The site on this flavodoxin domain-containing protein, from an unclassified member of the Euryarchaeota, posed a mixed chemical problem. Its strands, helices and loops set lysines, arginines and carboxylates among nonpolar side chains, so a binder had to cover hydrophobic surface while accommodating the charges around it. The binder was a nanobody, with residues numbered sequentially along each chain. All structures and binding outcomes were computed rather than measured.

Target sequence: MKTLIVYDSKHGSTEKICNWIKEGIGDADICNVNNVSSLNYDLILVGSPIYFGKPLKSVISFLDDKRDELKNKRIIPFVVCIRNGKKYLSKLKKFIPNAEDGKIFRGRFLFHKLNKEECINFGRMMK

Starting nanobody: QVQLVESGGGPVEAGGSLRLSCAASGRTDDILAMAWFRQAPGKEREFLSVLNWITDSTSIADSVKGRFTMSRDPAKITVYLQMNGLKPEDTAVYYCAASNWFDRRGFGSENMYGDWGQGTQVTVSS

Computed backbone of the complex, before any changes:
């Protein structure tokens, strides 16, 4: 299985999560939305943090611009947020045809840190 | 963390019915899936049913299709398992599980679920 992890990140948390997901998968490519050259993959994971109540505009633009190319792909969207994960994941899913799948990761907040083991487990299950 | 409390188990005669409930509390805003599993004595935990919290779609294991149905109460973060036509081989501890993850290929795996209830015993007599 050939997997691409596509994301954007503002303060590094989403980038860390992507790297831990890759650690769980083993053989996956990671690419910022601005650097995607090919979507020729069996599985595409698309991730965004949430700022001002929305996914990053760069991630939304990527999904919208690539809509026709993505409509026949297996896509799992994910969000990184402190709260309201269902709501924000649904906002991202509006740009993904037939998106039943999804994942919510807890963002860093106060004394709460990113959960590395959760990310690795998610990656292992994608094999 | 999500806390899950199952209820509605107990003894029942073969052919009878039970309705199990699972109430979720805590960090429920991230729940994408809730599921029922069961474990009979000496056996591995078996997937029974999952509900996708966003789409309201359900999937149910072939072994119980036609006898068990899963539903939810949208006013409460609560799911139900209606069990009809119960048989002695349905005797098990029934577990509720929740996840901040839904994957249509992985929902039958225990590893998709991060939060579990303590279980409720169902005992079906001949």
């Amino acid at each position: 299985m050939k997997t691409l992890i596509v994301y954007d990140s503002k303060h590094g948390s989403t980038e860390k999560i992507c790297n831990w997901i890759k650690e769980g998968i083993g053989d996956a490519d990671i690419c910022n939305v601005n650097n995607v050259s090919s979507l020729n993959y069996d599985l595409i994971l698309v991730g965004s943090p949430i700022y001002f109540g929305k996914p990053l505009k760069s991630v939304i633009s990527f999904l919208d611009d690539k809509r026709d190319e993505l409509k026949n792909k297996r896509i799992i969207p994910f969000v990184v947020c402190i709260r309201n994960g269902k709501k924000y994941l649904s906002k991202l899913k509006k740009f993904i045809p037939n998106a039943e799948d999804g994942k919510i990761f807890r963002g860093r907040f106060l004394f709460h840190k990113l959960n590395k083991e959760e990310c690795i487990n998610f990656g292992r299950m994608m094999k | 963390q999500v806390q899950l409390v199952e209820s509605g188990g107990g003894p029942v005669e073969a052919g009878g019915s039970l309705r199990l409930s699972c109430a979720a509390s805590g960090r429920t805003d991230d729940i994408l899936a809730m599921a029922w599993f069961r474990q009979a004595p000496g056996k591995e935990r078996e997937f029974l049913s999952v509900l996708n919290w966003i789409t309201d779609s359900t999937s149910i294991a072939d072994s119980v299709k036609g006898r068990f149905t899963m539903s939810r109460d949208p006013a409460k973060i609560t799911v139900y398992l209606q069990m009809n036509g119960l048989k002695p081989e349905d005797t098990a501890v029934y577990y509720c599980a929740a996840s901040n993850w839904f994957d249509r290929r992985g929902f039958g795996s225990e590893n998709m679920y991060g939060d579990w209830g303590q279980g409720t015993q169902v005992t079906v007599s001949s």

Each variant was built on, and compared with, the best design so far, termed the incumbent. Residues below belong to the binder unless assigned to the target.

## Position 111

The first variant had aspartate in place of Asn111, a CDR3 residue that lay against target Met125 and hydrogen-bonded through its backbone to target Asn121. The substitution was predicted to be detrimental to binding, and the starting design remained the incumbent. Both contacts survived, leaving the result largely unexplained, although a charge beside methionine may have been costly to desolvate.

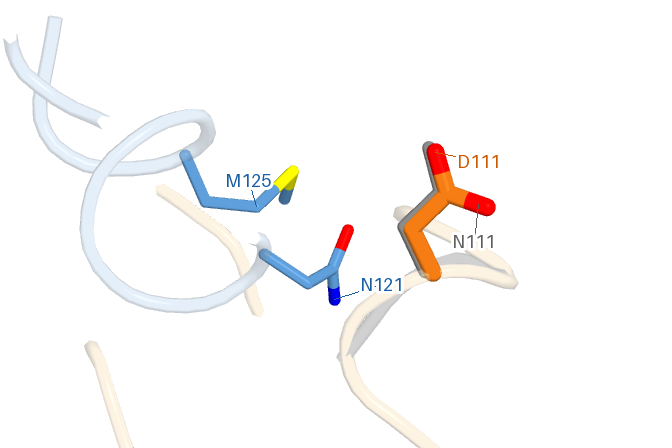
Aspartate in place of Asn111 near target Asn121 and Met125, with the old side chain gray, the new one orange and target residues blue. These views use one predicted model apiece and draw its polar contacts as dashes; the text follows the consensus of the predictions, so the two can differ.

## Positions 29, 32 and 102

This variant combined asparagine in place of Asp29, tyrosine in place of Leu32 and glutamate in place of Phe102. In CDR1, Asp29 hydrogen-bonded to target Asn84 and Lys86, while Leu32 rested on target Leu89, Gly102, Lys103 and Ile104. In CDR3, Phe102 paired backbones with target Gly102. Per the model, the combination probably impaired recognition severely, and it was discarded. No reliable binding geometry emerged, and no single substitution could be blamed.

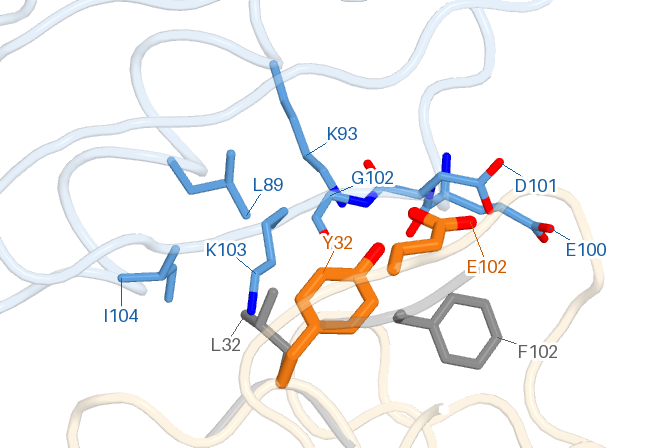
Tyrosine in place of Leu32 and glutamate in place of Phe102, overlaid on the earlier pose near target Leu89, Lys93 and Gly102.

## Position 54

Leucine was tried in place of Ile54, a CDR2 residue that only grazed target Lys86, Leu89, Ser90 and Lys93. The variant was predicted to bind more strongly and became the incumbent. Leu54 settled against target Lys86 and Lys93, perhaps because branching farther from the backbone let it reach the lysines' hydrocarbon stems.

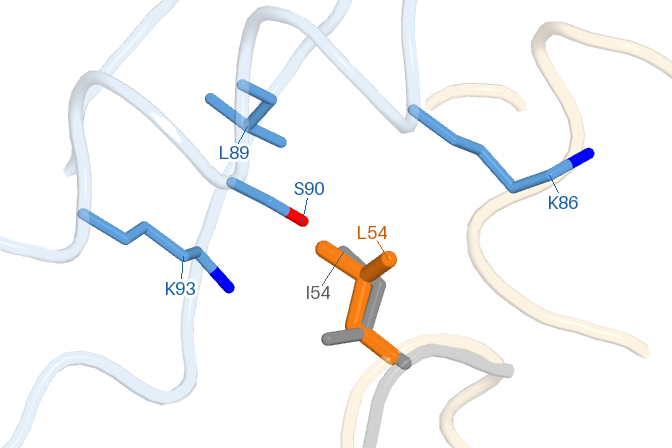
Leucine in place of Ile54, with target Lys86, Leu89, Ser90 and Lys93.

## Positions 27, 104 and 105

Next came serine in place of Arg27, valine in place of Arg104 and threonine in place of Arg105. Arg27 (CDR1) lay against target Arg106, and Arg105 (CDR3) against target Arg74. Arg104, also near that arginine, formed a salt bridge with target Asp101. Following these substitutions, the target was expected to be bound less well, so the incumbent stood. Thr105 hydrogen-bonded to target Arg74, but Ser27 scarcely reached the target, the salt bridge vanished, and Asp29 and Trp53 lost contacts. These losses may together have outweighed the relief of like-charge repulsion.

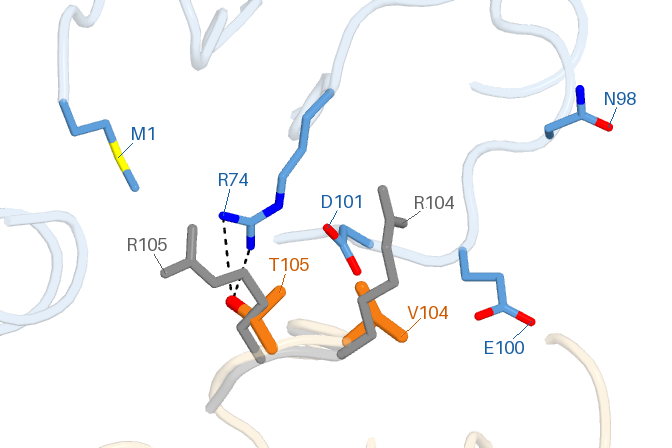
Valine in place of Arg104 and threonine in place of Arg105, near target Arg74, Glu100 and Asp101.

## Position 102

Leucine was introduced in place of Phe102, whose backbone bonded to target Gly102. The substitution greatly weakened the predicted interaction and was dropped. Leu102 kept that bond and touched target Asp101, while Leu32, Asn52 and Asn111 each lost a contact and Arg104 gained a salt bridge to target Glu100. These rearrangements did not readily explain so large an effect.

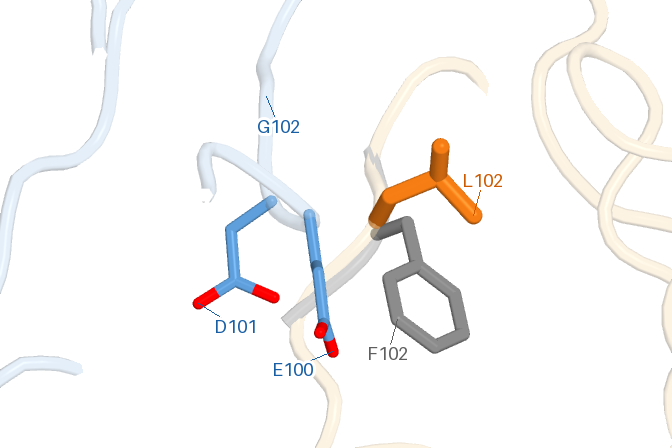
Leucine in place of Phe102, with target Glu100, Asp101 and Gly102.

## Positions 103, 106 and 109

This CDR3 variant carried serine in place of Asp103, tyrosine in place of Gly106 and asparagine in place of Ser109. Asp103 formed a salt bridge with target Arg74 but sat near the like-charged target Asp101; the other two only brushed target Met125. The combination was computed to be beneficial for binding, and all three substitutions joined Leu54 in the incumbent.

Ser103 hydrogen-bonded to target Asp101. Tyr106 covered target Met125 and Met126 and bonded to the former's backbone, while Asn109 also leaned on target Met125. Asn52 and Asn111 lost hydrogen bonds, and Arg104 gained a salt bridge to target Glu100. Reduced repulsion and fuller burial of the methionines were plausible causes, but their contributions could not be separated.

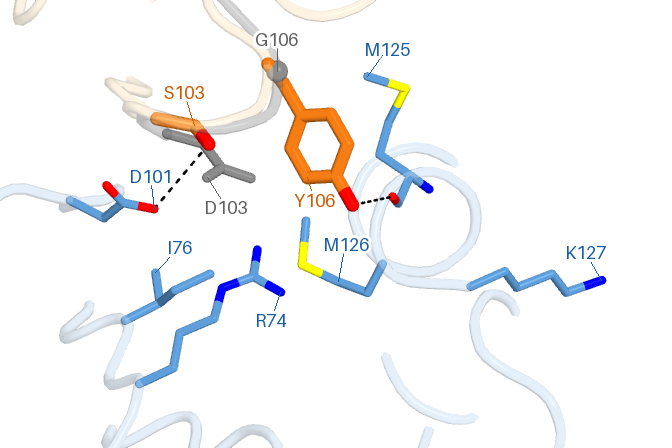
Serine in place of Asp103 and tyrosine in place of Gly106, near target Arg74, Asp101, Met125 and Met126.

## Position 102 revisited

Glutamate was tested alone in place of Phe102, which now also touched target Glu100. According to the model, this probably left recognition intact, and the incumbent was retained. Glu102 kept the backbone pairing, added a hydrogen bond to target Gly102 and formed a salt bridge with target Lys93. Contacts lost by Thr28 and Asp29 may have offset these gains. An aromatic ring therefore seemed dispensable here, despite the result with leucine.

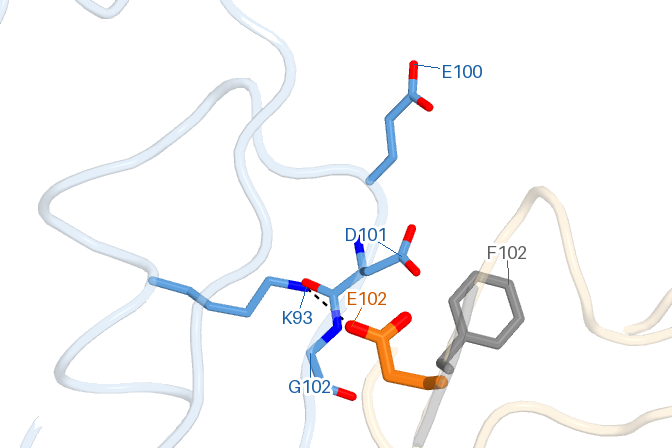
Glutamate in place of Phe102, with target Lys93, Glu100, Asp101 and Gly102.

## Positions 100, 101 and 105

Tryptophan in place of Asn100 was combined with glutamine in place of Trp101 and tyrosine in place of Arg105, all in CDR3. Asn100 hydrogen-bonded to target Lys103, Ile104 and Glu118; Trp101 lay across target Lys103, Phe122, Met125 and Met126; and Arg105 touched target Arg74. The variant was predicted to bind far less strongly and was set aside. Trp100 retained only the backbone pairing among those hydrogen bonds, Gln101 missed both methionines, and Tyr105 rested on target Arg74 and Asp101. The lost polar bonds and nonpolar cover may both have mattered.

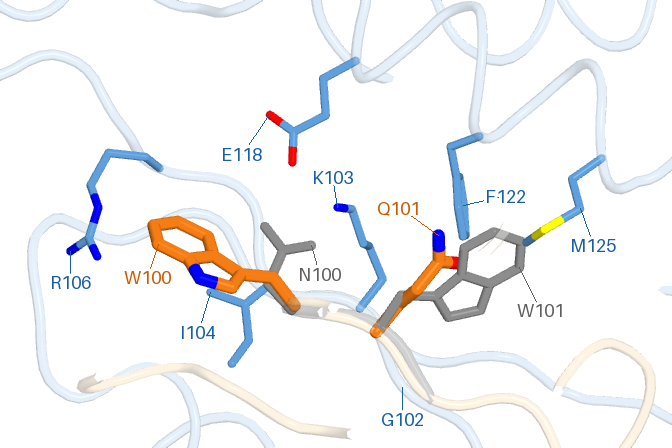
Tryptophan in place of Asn100 and glutamine in place of Trp101, near target Lys103, Ile104, Glu118 and Phe122.

## Position 101

Phenylalanine was introduced in place of Trp101, which spanned target Lys103, Phe122 and both methionines. The target was expected to be bound about as well as before, and tryptophan was kept. Phe101 preserved those contacts and added target Ile76 and Gly102, although Asn109 and Asn111 slipped off target Met125. Either aromatic ring apparently sufficed for this hydrophobic patch.

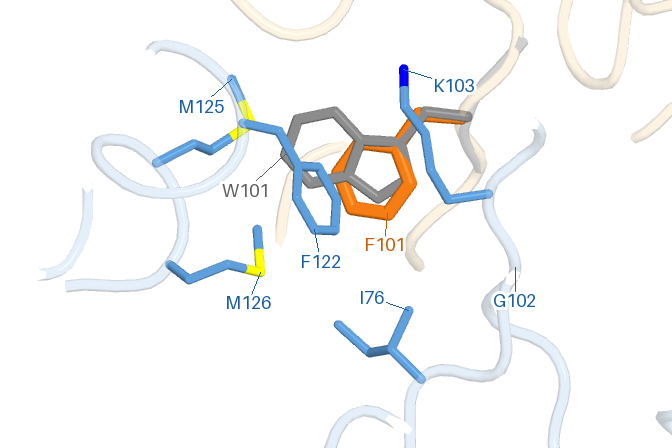
Phenylalanine in place of Trp101, with target Ile76, Lys103, Phe122, Met125 and Met126.

## Position 32

Glutamate was tried in place of Leu32, which nestled between target Leu89 and the target strand from Gly102 to Ile104. This sharply weakened the modelled interaction, and the incumbent stayed. No dependable pose was obtained, plausibly because a carboxylate would have had to shed water to occupy largely nonpolar surroundings.

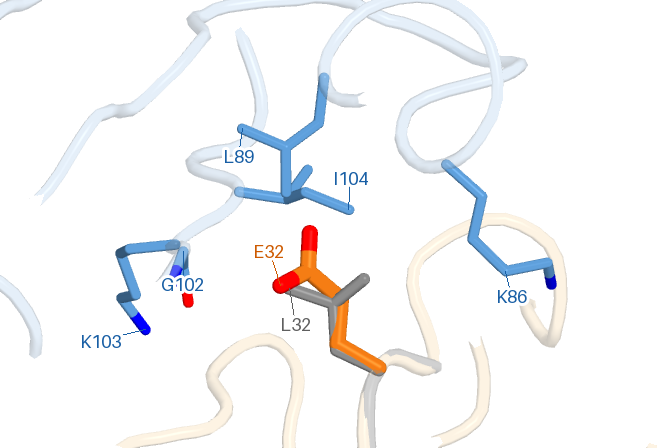
Glutamate in place of Leu32, overlaid on the earlier pose near target Leu89, Gly102, Lys103 and Ile104.

## Position 104

This variant had proline in place of Arg104, which formed a salt bridge with target Glu100 and a backbone hydrogen bond to target Asp101. The substitution was predicted to be roughly neutral and was not adopted. Pro104 lost both bonds but rested against both residues, suggesting that the salt bridge contributed little or that the new contact compensated.

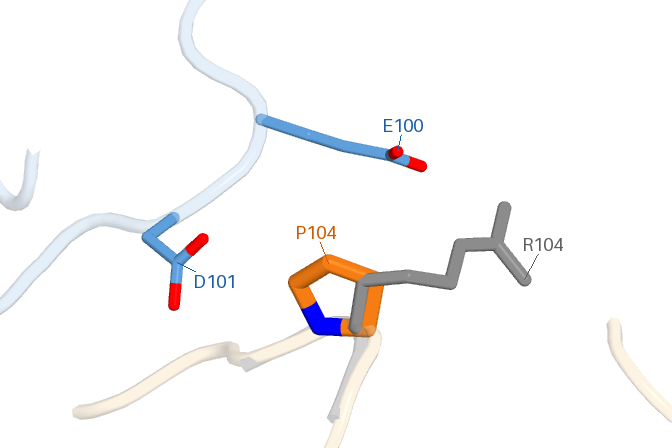
Proline in place of Arg104, with target Glu100 and Asp101.

## Positions 27, 28 and 32

CDR1 received tyrosine in place of Arg27, tryptophan in place of Thr28 and tryptophan in place of Leu32. Arg27 touched target Arg106 and bonded to the backbone of target Ile82, Thr28 bonded through its backbone to target Lys86, and Leu32 lay on target Leu89 and the adjacent strand. By the model's account, recognition was probably much impaired, and the incumbent held. The variant could not be placed with confidence. Crowding was conceivable, but could not be assigned to any one ring.

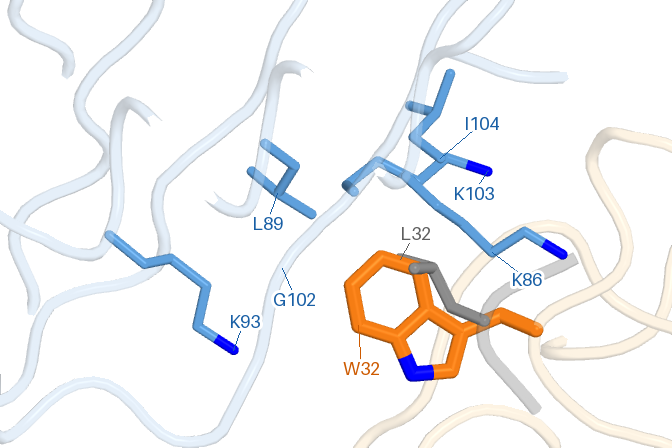
Tryptophan in place of Leu32, near target Lys86, Leu89, Lys93 and Ile104.

## Position 32 revisited

Aspartate was tested in place of Leu32, the side chain contacting target Leu89, Gly102, Lys103 and Ile104. The variant was computed to bind much less strongly and was rejected. As with glutamate, no trustworthy pose resulted, supporting the inference that this patch disfavored a carboxylate at either chain length.

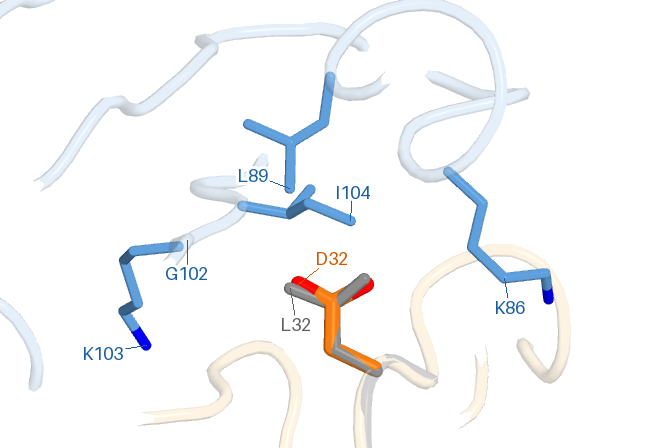
Aspartate in place of Leu32, overlaid on the earlier pose near target Leu89, Gly102, Lys103 and Ile104.

## Positions 31, 101 and 104

This variant had tyrosine in place of Ile31, leucine in place of Trp101 and tyrosine in place of Arg104. Ile31 (CDR1) skimmed target Lys86, Trp101 covered target Phe122 and the methionines, and Arg104 engaged target Glu100 and Asp101. The target was expected to be bound less well, leaving the incumbent unchanged. Tyr31 remained peripheral, Leu101 reached neither methionine, and Tyr104 lost the salt bridge. Since proline had been tolerated at 104, reduced cover at 101 was a plausible, though unisolated, cause.

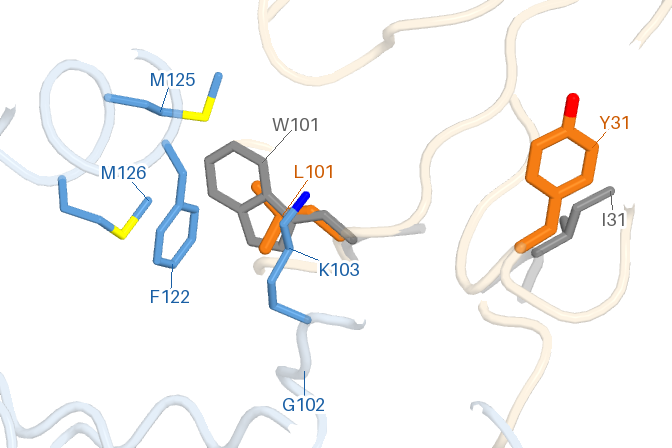
Leucine in place of Trp101 and tyrosine in place of Ile31, with target Lys103, Phe122, Met125 and Met126.

## Positions 32, 102 and 106

Proline in place of Leu32 accompanied asparagine in place of Phe102 and arginine in place of Tyr106. Leu32 and Phe102 both contacted the strand at target Gly102, while Tyr106 covered target Met125 and Met126. The substitutions markedly weakened the predicted interaction and were not kept. No credible pose remained to interpret, although losing Leu32 was consistent with the earlier results there.

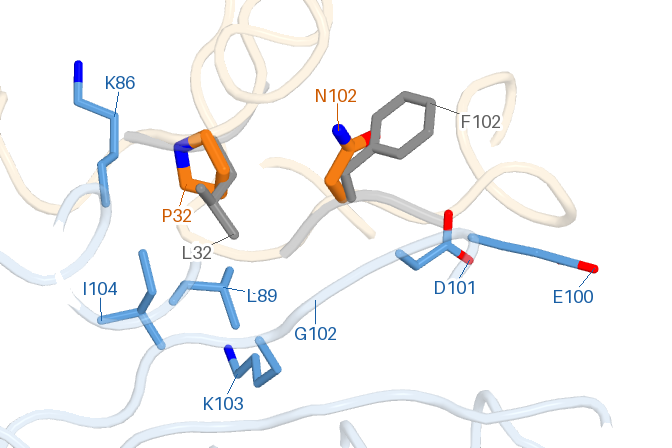
Proline in place of Leu32 and asparagine in place of Phe102, overlaid on the earlier pose near target Leu89, Asp101 and Gly102.

## The resulting design and the site's preferences

The best design had leucine in place of Ile54, serine in place of Asp103, tyrosine in place of Gly106 and asparagine in place of Ser109. It was predicted to bind better than the starting nanobody, with a confidently modelled interface.

Final sequence: QVQLVESGGGPVEAGGSLRLSCAASGRTDDILAMAWFRQAPGKEREFLSVLNWLTDSTSIADSVKGRFTMSRDPAKITVYLQMNGLKPEDTAVYYCAASNWFSRRYFGNENMYGDWGQGTQVTVSS

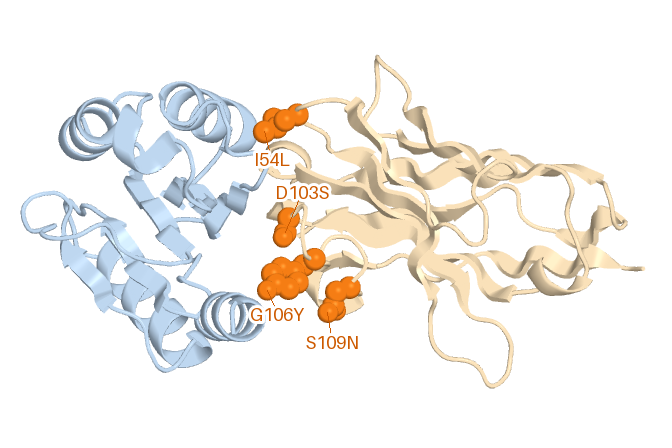
The whole final complex, with the target pale blue, the binder pale orange and side chains that differ from the start as orange spheres.

The predictions favored an interface built on nonpolar contacts: leucine at binder position 32 against target Leu89 and Ile104, tryptophan or phenylalanine at 101 over target Phe122, Met125 and Met126, and leucine at 54 against target Lys86 and Lys93. Ser103, Tyr106 and Asn109 were favored as a set, providing a neutral partner for target Asp101 and more cover for the methionines. Asn100 and CDR1 residues 27 to 30 supplied hydrogen bonds that appeared worth preserving, though none was varied alone. Position 102 accepted phenylalanine or glutamate, and 104 arginine or proline.

The predictions disfavored leucine at 102, aspartate at 111 and replacing the arginines at 27, 104 and 105 together with smaller residues. Most consistently, they argued against disturbing Leu32: acidic residues there sufficed to abolish a reliable pose, and no variant lacking that leucine retained one.